# Mutating a nanobody against a Rhodospirillales membrane protein

The target is a membrane protein from Rhodospirillales, or possibly one domain of it.

Target sequence: MQWTWDDTKDRRNRAKHGLPLSMGEVGLNDPLAISVPDPHPDGDRWISICAVGGRTVVVVHTWPDDGDREEAVGRIISVRPATSHERKRYEDGG

Starting nanobody (VHH), numbered sequentially along the chain: QVQLQESGGGLVQAGGSLRLSCAASGRTSSIIVTGWFRQAPGKEREFVAAIMSGPGITKYVDSVKGRFTISRDNSKNTVYLEMNSLKPEDTAVYYCGAKGFYINDTSRLEAYSYWGQGTQVTVSS

All structures and binding changes here are computed predictions, unconfirmed by measurement.

## Trial 1: F101W

The F101W substitution is predicted to reduce affinity for the target. In the parent sequence, the best design so far, Phe101 of CDR3 rests against the target's Ile34 and Gly94. Tryptophan is also aromatic, but its larger ring system may not fit there. The variant cannot be placed reliably on the target, so this remains an inference.

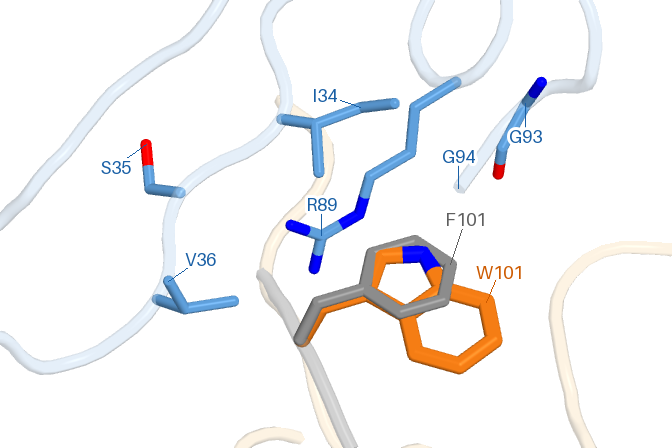
F101W near target Ile34 and Gly94, with the old side chain in gray, the new one in orange and target residues in blue. Here and below, any dashes link polar atoms that lie close in one sampled model; the discussion ignores those that don't recur across predictions.

## Trial 2: I103Y

Bearing the I103Y substitution, the binder is expected to bind less strongly. Ile103, also in CDR3, makes a hydrophobic contact with Leu32 in a target loop. A long ring with a polar tip may suit that leucine less well than a compact aliphatic group, though the variant's position is uncertain.

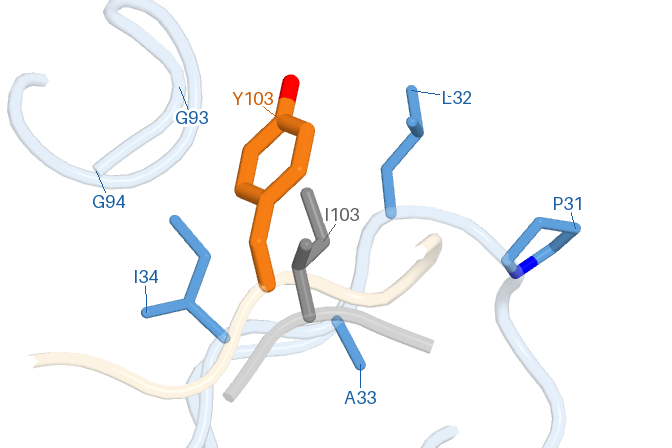
I103Y, overlaid on the parent's pose, near target Pro31, Leu32 and Ala33.

## Trial 3: G100T

Modelling places G100T below the parent sequence. Gly100 in CDR3 only grazes the target's Val36, and the variant yields no dependable contacts to compare. Threonine branches right beside the backbone, which could disturb the shape of the loop.

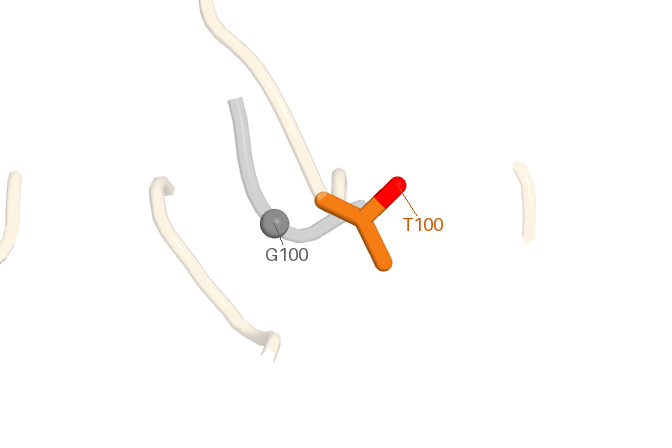
G100T, with no target residue close enough to be drawn.

## Trial 4: P55L

The P55L variant is predicted to be less able to bind the target. Pro55 in CDR2 lies against the target's Trp46 and Asp65. Leucine is hydrophobic but lacks the ring that restrains proline's backbone, so it may loosen the loop. Its own contacts are unresolved.

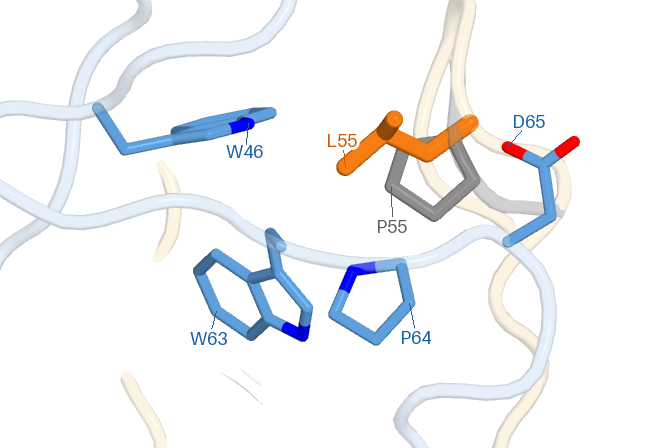
P55L near target Trp46, Trp63 and Asp65.

## Trial 5: F101L/Y102F

For F101L/Y102F, predicted binding is sharply down. In CDR3, Phe101 contacts the target's Ile34 and Gly94, while Tyr102 forms a backbone hydrogen bond with Ser35 and leans on Ser35 and Trp63. The variant gives up an aromatic ring at one position and a hydroxyl at the other. No trustworthy complex emerges, and either loss could be responsible.

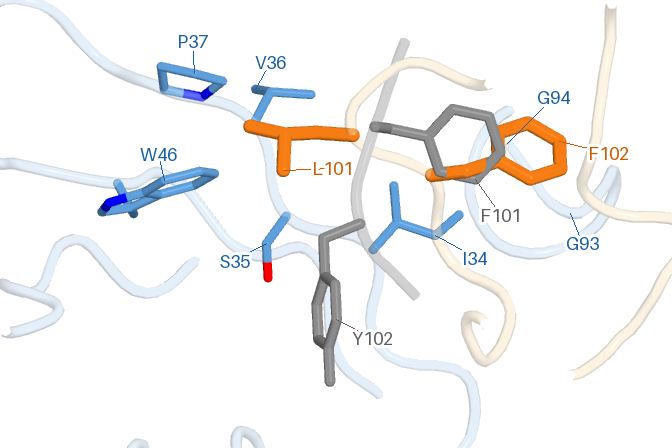
F101L/Y102F, overlaid on the parent's pose, near target Ile34, Ser35, Trp46 and Gly94.

## Trial 6: G56A/G100N

The computed effect of G56A/G100N on binding is an improvement over the parent sequence. In CDR2, Gly56 only brushes the target's Asp65, whereas Ala56 forms a backbone-to-backbone hydrogen bond with it. The binder's neighboring Pro55 gives up its contact with Asp65. In CDR3, Asn100 touches the target's Val36 as lightly as glycine does.

Alanine permits fewer backbone shapes than glycine and may steady CDR2 for the new bond, but neither mutation is tested alone. Position 100 can evidently hold a side chain, at least in this pairing. Both mutations enter the parent sequence.

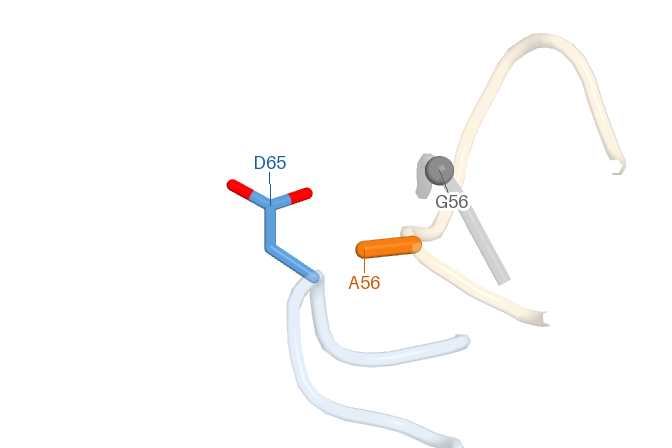
G56A beside target Asp65.

## Trial 7: I103F

The I103F substitution is predicted to reduce affinity greatly. It puts a ring in place of the isoleucine that meets the target's Leu32, and the binding geometry becomes uncertain. Since phenylalanine has no hydroxyl, the problem it shares with tyrosine here is more likely size or shape than polarity.

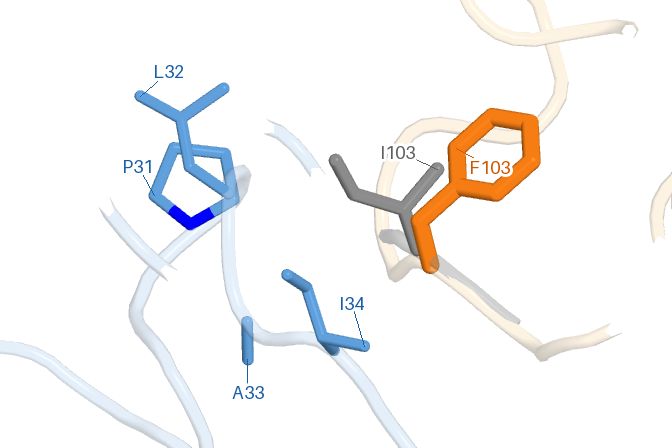
I103F near target Leu32, Ala33 and Ile34.

## Trial 8: T58R

With T58R, the binder is expected to bind with about the same strength. Thr58 in CDR2 hydrogen-bonds through its backbone to the target's Asp68, and Arg58 does likewise. The added positive charge forms no salt bridge with that aspartate, which may explain why it brings no benefit. The parent sequence keeps threonine.

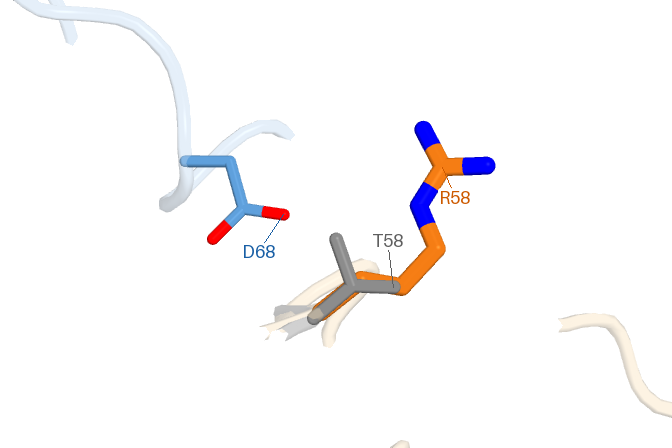
T58R beside target Asp68.

## Trial 9: Y102L

The prediction for Y102L falls far below the parent sequence. Tyr102 bonds to the backbone of Ser35 on a target strand and also contacts Trp63. Leucine could in principle make the same backbone bond, so the loss of the broad phenol side chain is the likelier cause. The variant's contacts cannot be established.

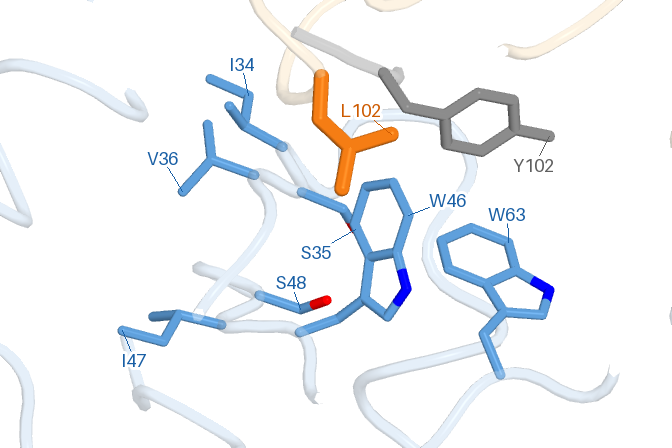
Y102L, overlaid on the parent's pose, near target Ser35, Trp46 and Trp63.

## Trial 10: P55T

The P55T variant is computed to leave the binder less able to bind. In the current parent sequence, Pro55 sits against the target's Trp46 and Trp63, but Thr55 merely skims Trp46 and Asp65. The binder's Ala56 also loses its backbone bond with Asp65, and a new contact between Phe101 and the target's Gly93 does not compensate. Together with P55L, this suggests that proline both fits the tryptophans and positions the next residue.

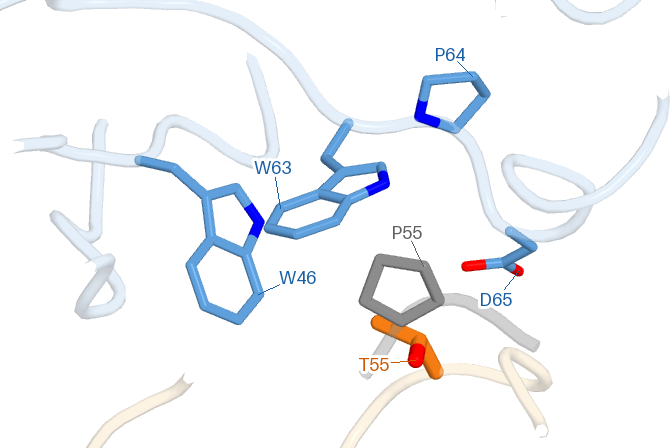
P55T near target Trp46, Trp63 and Asp65.

## Trial 11: A56S

For A56S, predicted binding is essentially flat. Ser56 retains alanine's backbone bond with the target's Asp65 and adds a side-chain hydrogen bond to the same residue's backbone. A hydroxyl must give up water to make such a bond, which may cancel the gain. Alanine stays in the parent sequence.

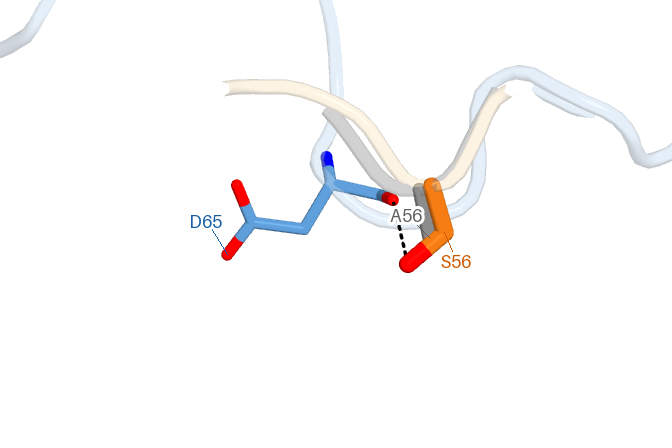
A56S beside target Asp65.

## Trial 12: M52Q

Judged against the parent sequence, the predicted effect of M52Q is a reduction in binding. Met52 in CDR2 nestles against the target's Trp46 and Trp63, and its flexible, sulfur-containing chain is a natural partner for aromatic rings. Glutamine has similar reach, but its polar amide probably suits this surface less well. Where the variant would sit is unclear.

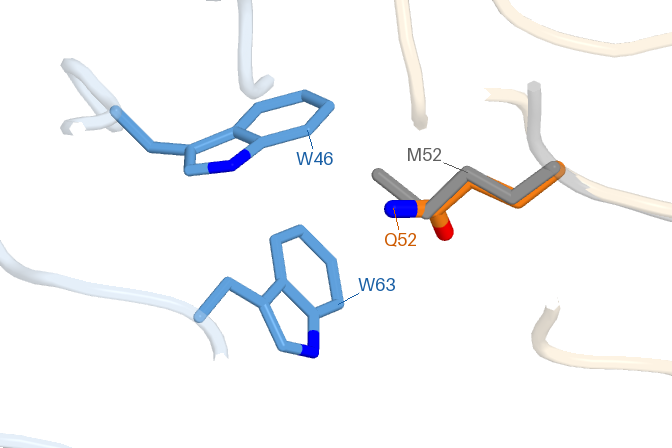
M52Q near target Trp46 and Trp63.

## Trial 13: Y102G

The Y102G substitution is expected to weaken affinity severely. Glycine removes the side chain that meets the target's Trp63 and adds flexibility where the binder pairs with Ser35. No reliable arrangement is found, but the result agrees with Y102L: having a backbone available for bonding seems insufficient without the ring.

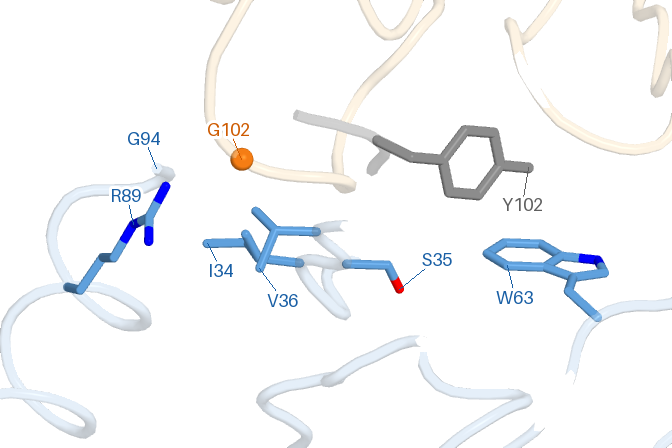
Y102G, overlaid on the parent's pose, near target Ile34, Ser35 and Trp63.

## Trial 14: I57K/F101G

Carrying I57K/F101G, the binder is predicted to bind much less strongly. Ile57 in CDR2 lies along the target's Trp63, Gly67 and Asp68, while Phe101 in CDR3 covers Ile34 and Gly94. Lysine might seem a match for Asp68, but it replaces a branched hydrophobic group, and glycine removes the phenyl ring outright. With both loops changed and no dependable model of the complex, the loss cannot be assigned to either mutation.

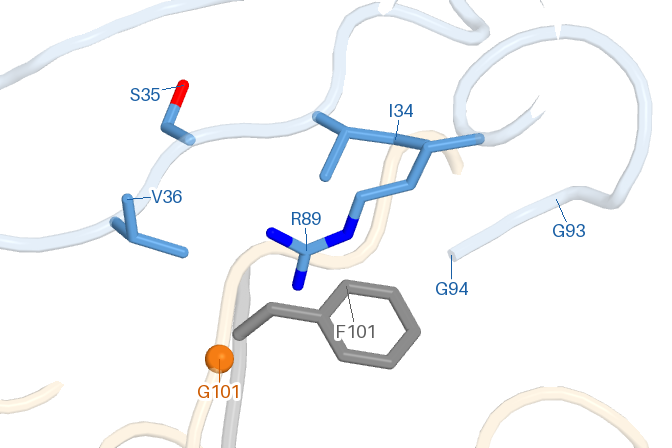
F101G, overlaid on the parent's pose, near target Ile34, Gly93 and Gly94.

## Trial 15: K99A

Modelling puts K99A far above the parent sequence. Neither lysine nor alanine at this position, near the base of CDR3, makes a lasting contact with the target. Farther along the loop, Asp105 gains a packing contact with the target's Pro31, which hardly explains so large a change. Removing a long, charged side chain may let CDR3 settle into a more suitable shape. Ala99 joins the parent sequence.

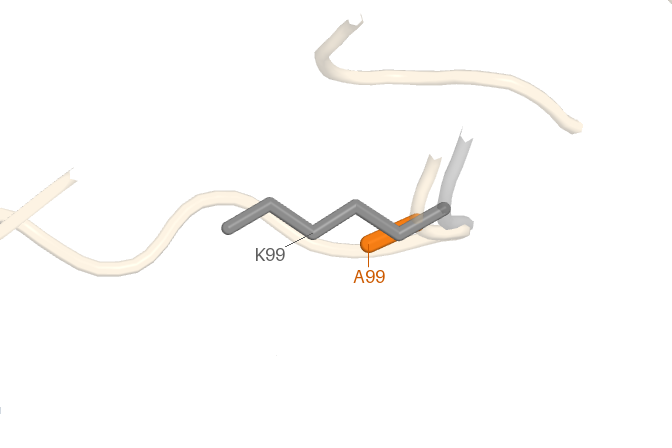
K99A, with no target residue near enough to appear.

## Trial 16: I57H/D105I

The I57H/D105I variant is predicted to be far less able to bind. His57 keeps isoleucine's contact with the target's Trp63 but loses those with Gly67 and Asp68. In CDR3, Ile105 preserves both the backbone bond and the packing that aspartate has with the target's Pro31.

Elsewhere, the binder's Thr58 loses a hydrogen bond to Asp68, and its Arg108 loses contact with Leu32. Histidine may fit the target's loop poorly, but the changes span both CDRs and either mutation could contribute.

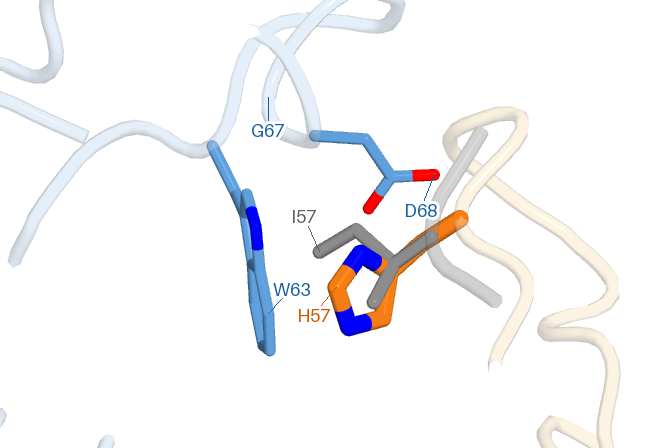
I57H near target Trp63, Gly67 and Asp68.

## Trial 17: D105T

For D105T, computed binding is down. Thr105 keeps the backbone bond with the target's Pro31 and adds a side-chain hydrogen bond to that proline's backbone, but it no longer packs against it. These contacts do not clearly explain the decline. Threonine, like isoleucine in the previous trial, is uncharged and branches next to the backbone, so aspartate's charge or shape may help organize CDR3.

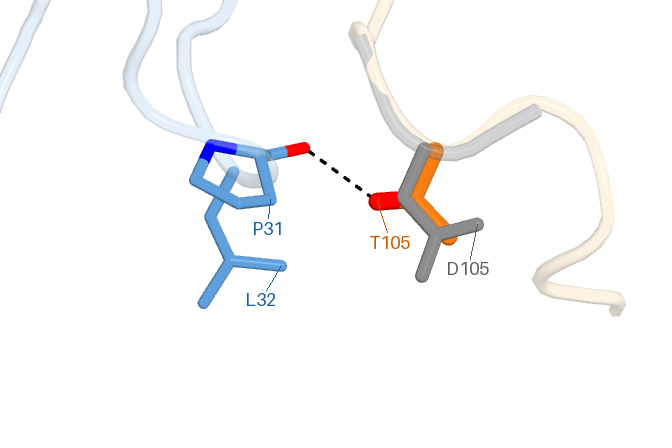
D105T near target Pro31 and Leu32.

## Trial 18: I32M

The expected effect of I32M, relative to the parent sequence, is a large reduction in binding. Ile32 in CDR1 fits against the target's Pro37 and Trp46, both on strands. Methionine is also hydrophobic, but it is longer, unbranched and more flexible. The site may need isoleucine's compact shape, although the variant cannot be positioned well enough to tell.

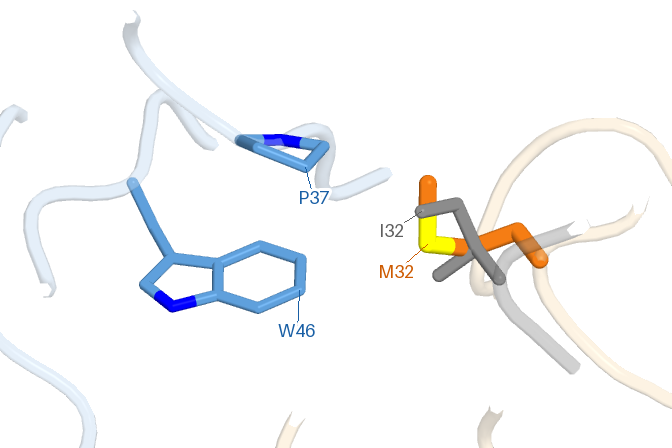
I32M near target Pro37 and Trp46.

## Trial 19: A56R

The A56R substitution is predicted to enhance affinity for the target. In the current parent sequence, Ala56 forms backbone-to-backbone hydrogen bonds with the target's Asp65 and Asp68. Arg56 keeps both and adds one with Gly67. Its positive charge may also complement this aspartate-rich loop, although no salt bridge appears in the model. The mutation is kept.

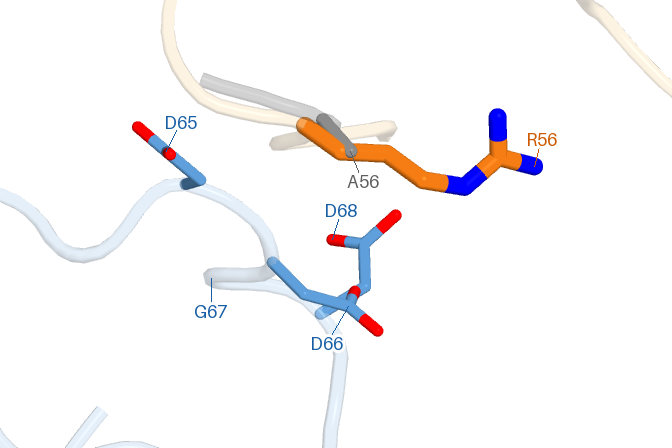
A56R beside target Asp65, Asp66, Gly67 and Asp68.

## The resulting design

The best design overall carries G56R/K99A/G100N, with position 56 reaching arginine by way of alanine. It is predicted to bind far better than the starting nanobody, and its interface is modelled with confidence.

Final sequence: QVQLQESGGGLVQAGGSLRLSCAASGRTSSIIVTGWFRQAPGKEREFVAAIMSGPRITKYVDSVKGRFTISRDNSKNTVYLEMNSLKPEDTAVYYCGAANFYINDTSRLEAYSYWGQGTQVTVSS

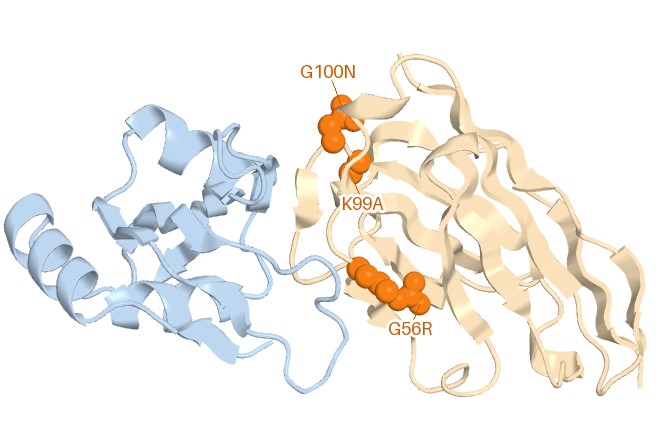
The final complex, with the target in pale blue, the binder in pale orange and side chains that differ from the start as orange spheres.

## What this target wants from a binder

The predictions favor closely fitted hydrophobic side chains around the target's Trp46 and Trp63. The binder's Ile32 meets Pro37 and Trp46, Met52 and Pro55 each contact both tryptophans, and Ile57 meets Trp63 and Gly67. A polar group at 52 is disfavored, as are methionine at 32 and the loss of proline at 55. The evidence for Ile57 is weaker because it changes only alongside other mutations.

In CDR3, the models favor Phe101 against the target's Ile34, Gly93 and Gly94, Tyr102 against Trp63, and the compact, aliphatic Ile103 against Leu32. They argue against enlarging the ring at 101, removing it at 102 or introducing one at 103. The binder's Arg108 also contacts Leu32 but is not varied.

Backbone hydrogen bonds run through the predicted interface. The binder's Tyr102 pairs with the target's Ser35, Asn104 with Ala33, and Asp105 with Pro31, where aspartate is preferred to threonine. Asn104, also untested, uses its side chain to reach the backbones of the target's Leu28 and Asp30. In CDR2, Arg56 and Thr58 engage the acidic loop from Asp65 to Asp68. Arginine is favored at 56 but neutral at 58, so nearby acidic residues alone do not justify adding a positive charge.

Finally, the predictions strongly favor small, uncharged alanine over lysine at 99, away from direct contact, and they accept asparagine at 100 while disfavoring threonine. On the whole, they reward keeping the hydrophobic contacts intact while adjusting the nearby residues that may shape the loops.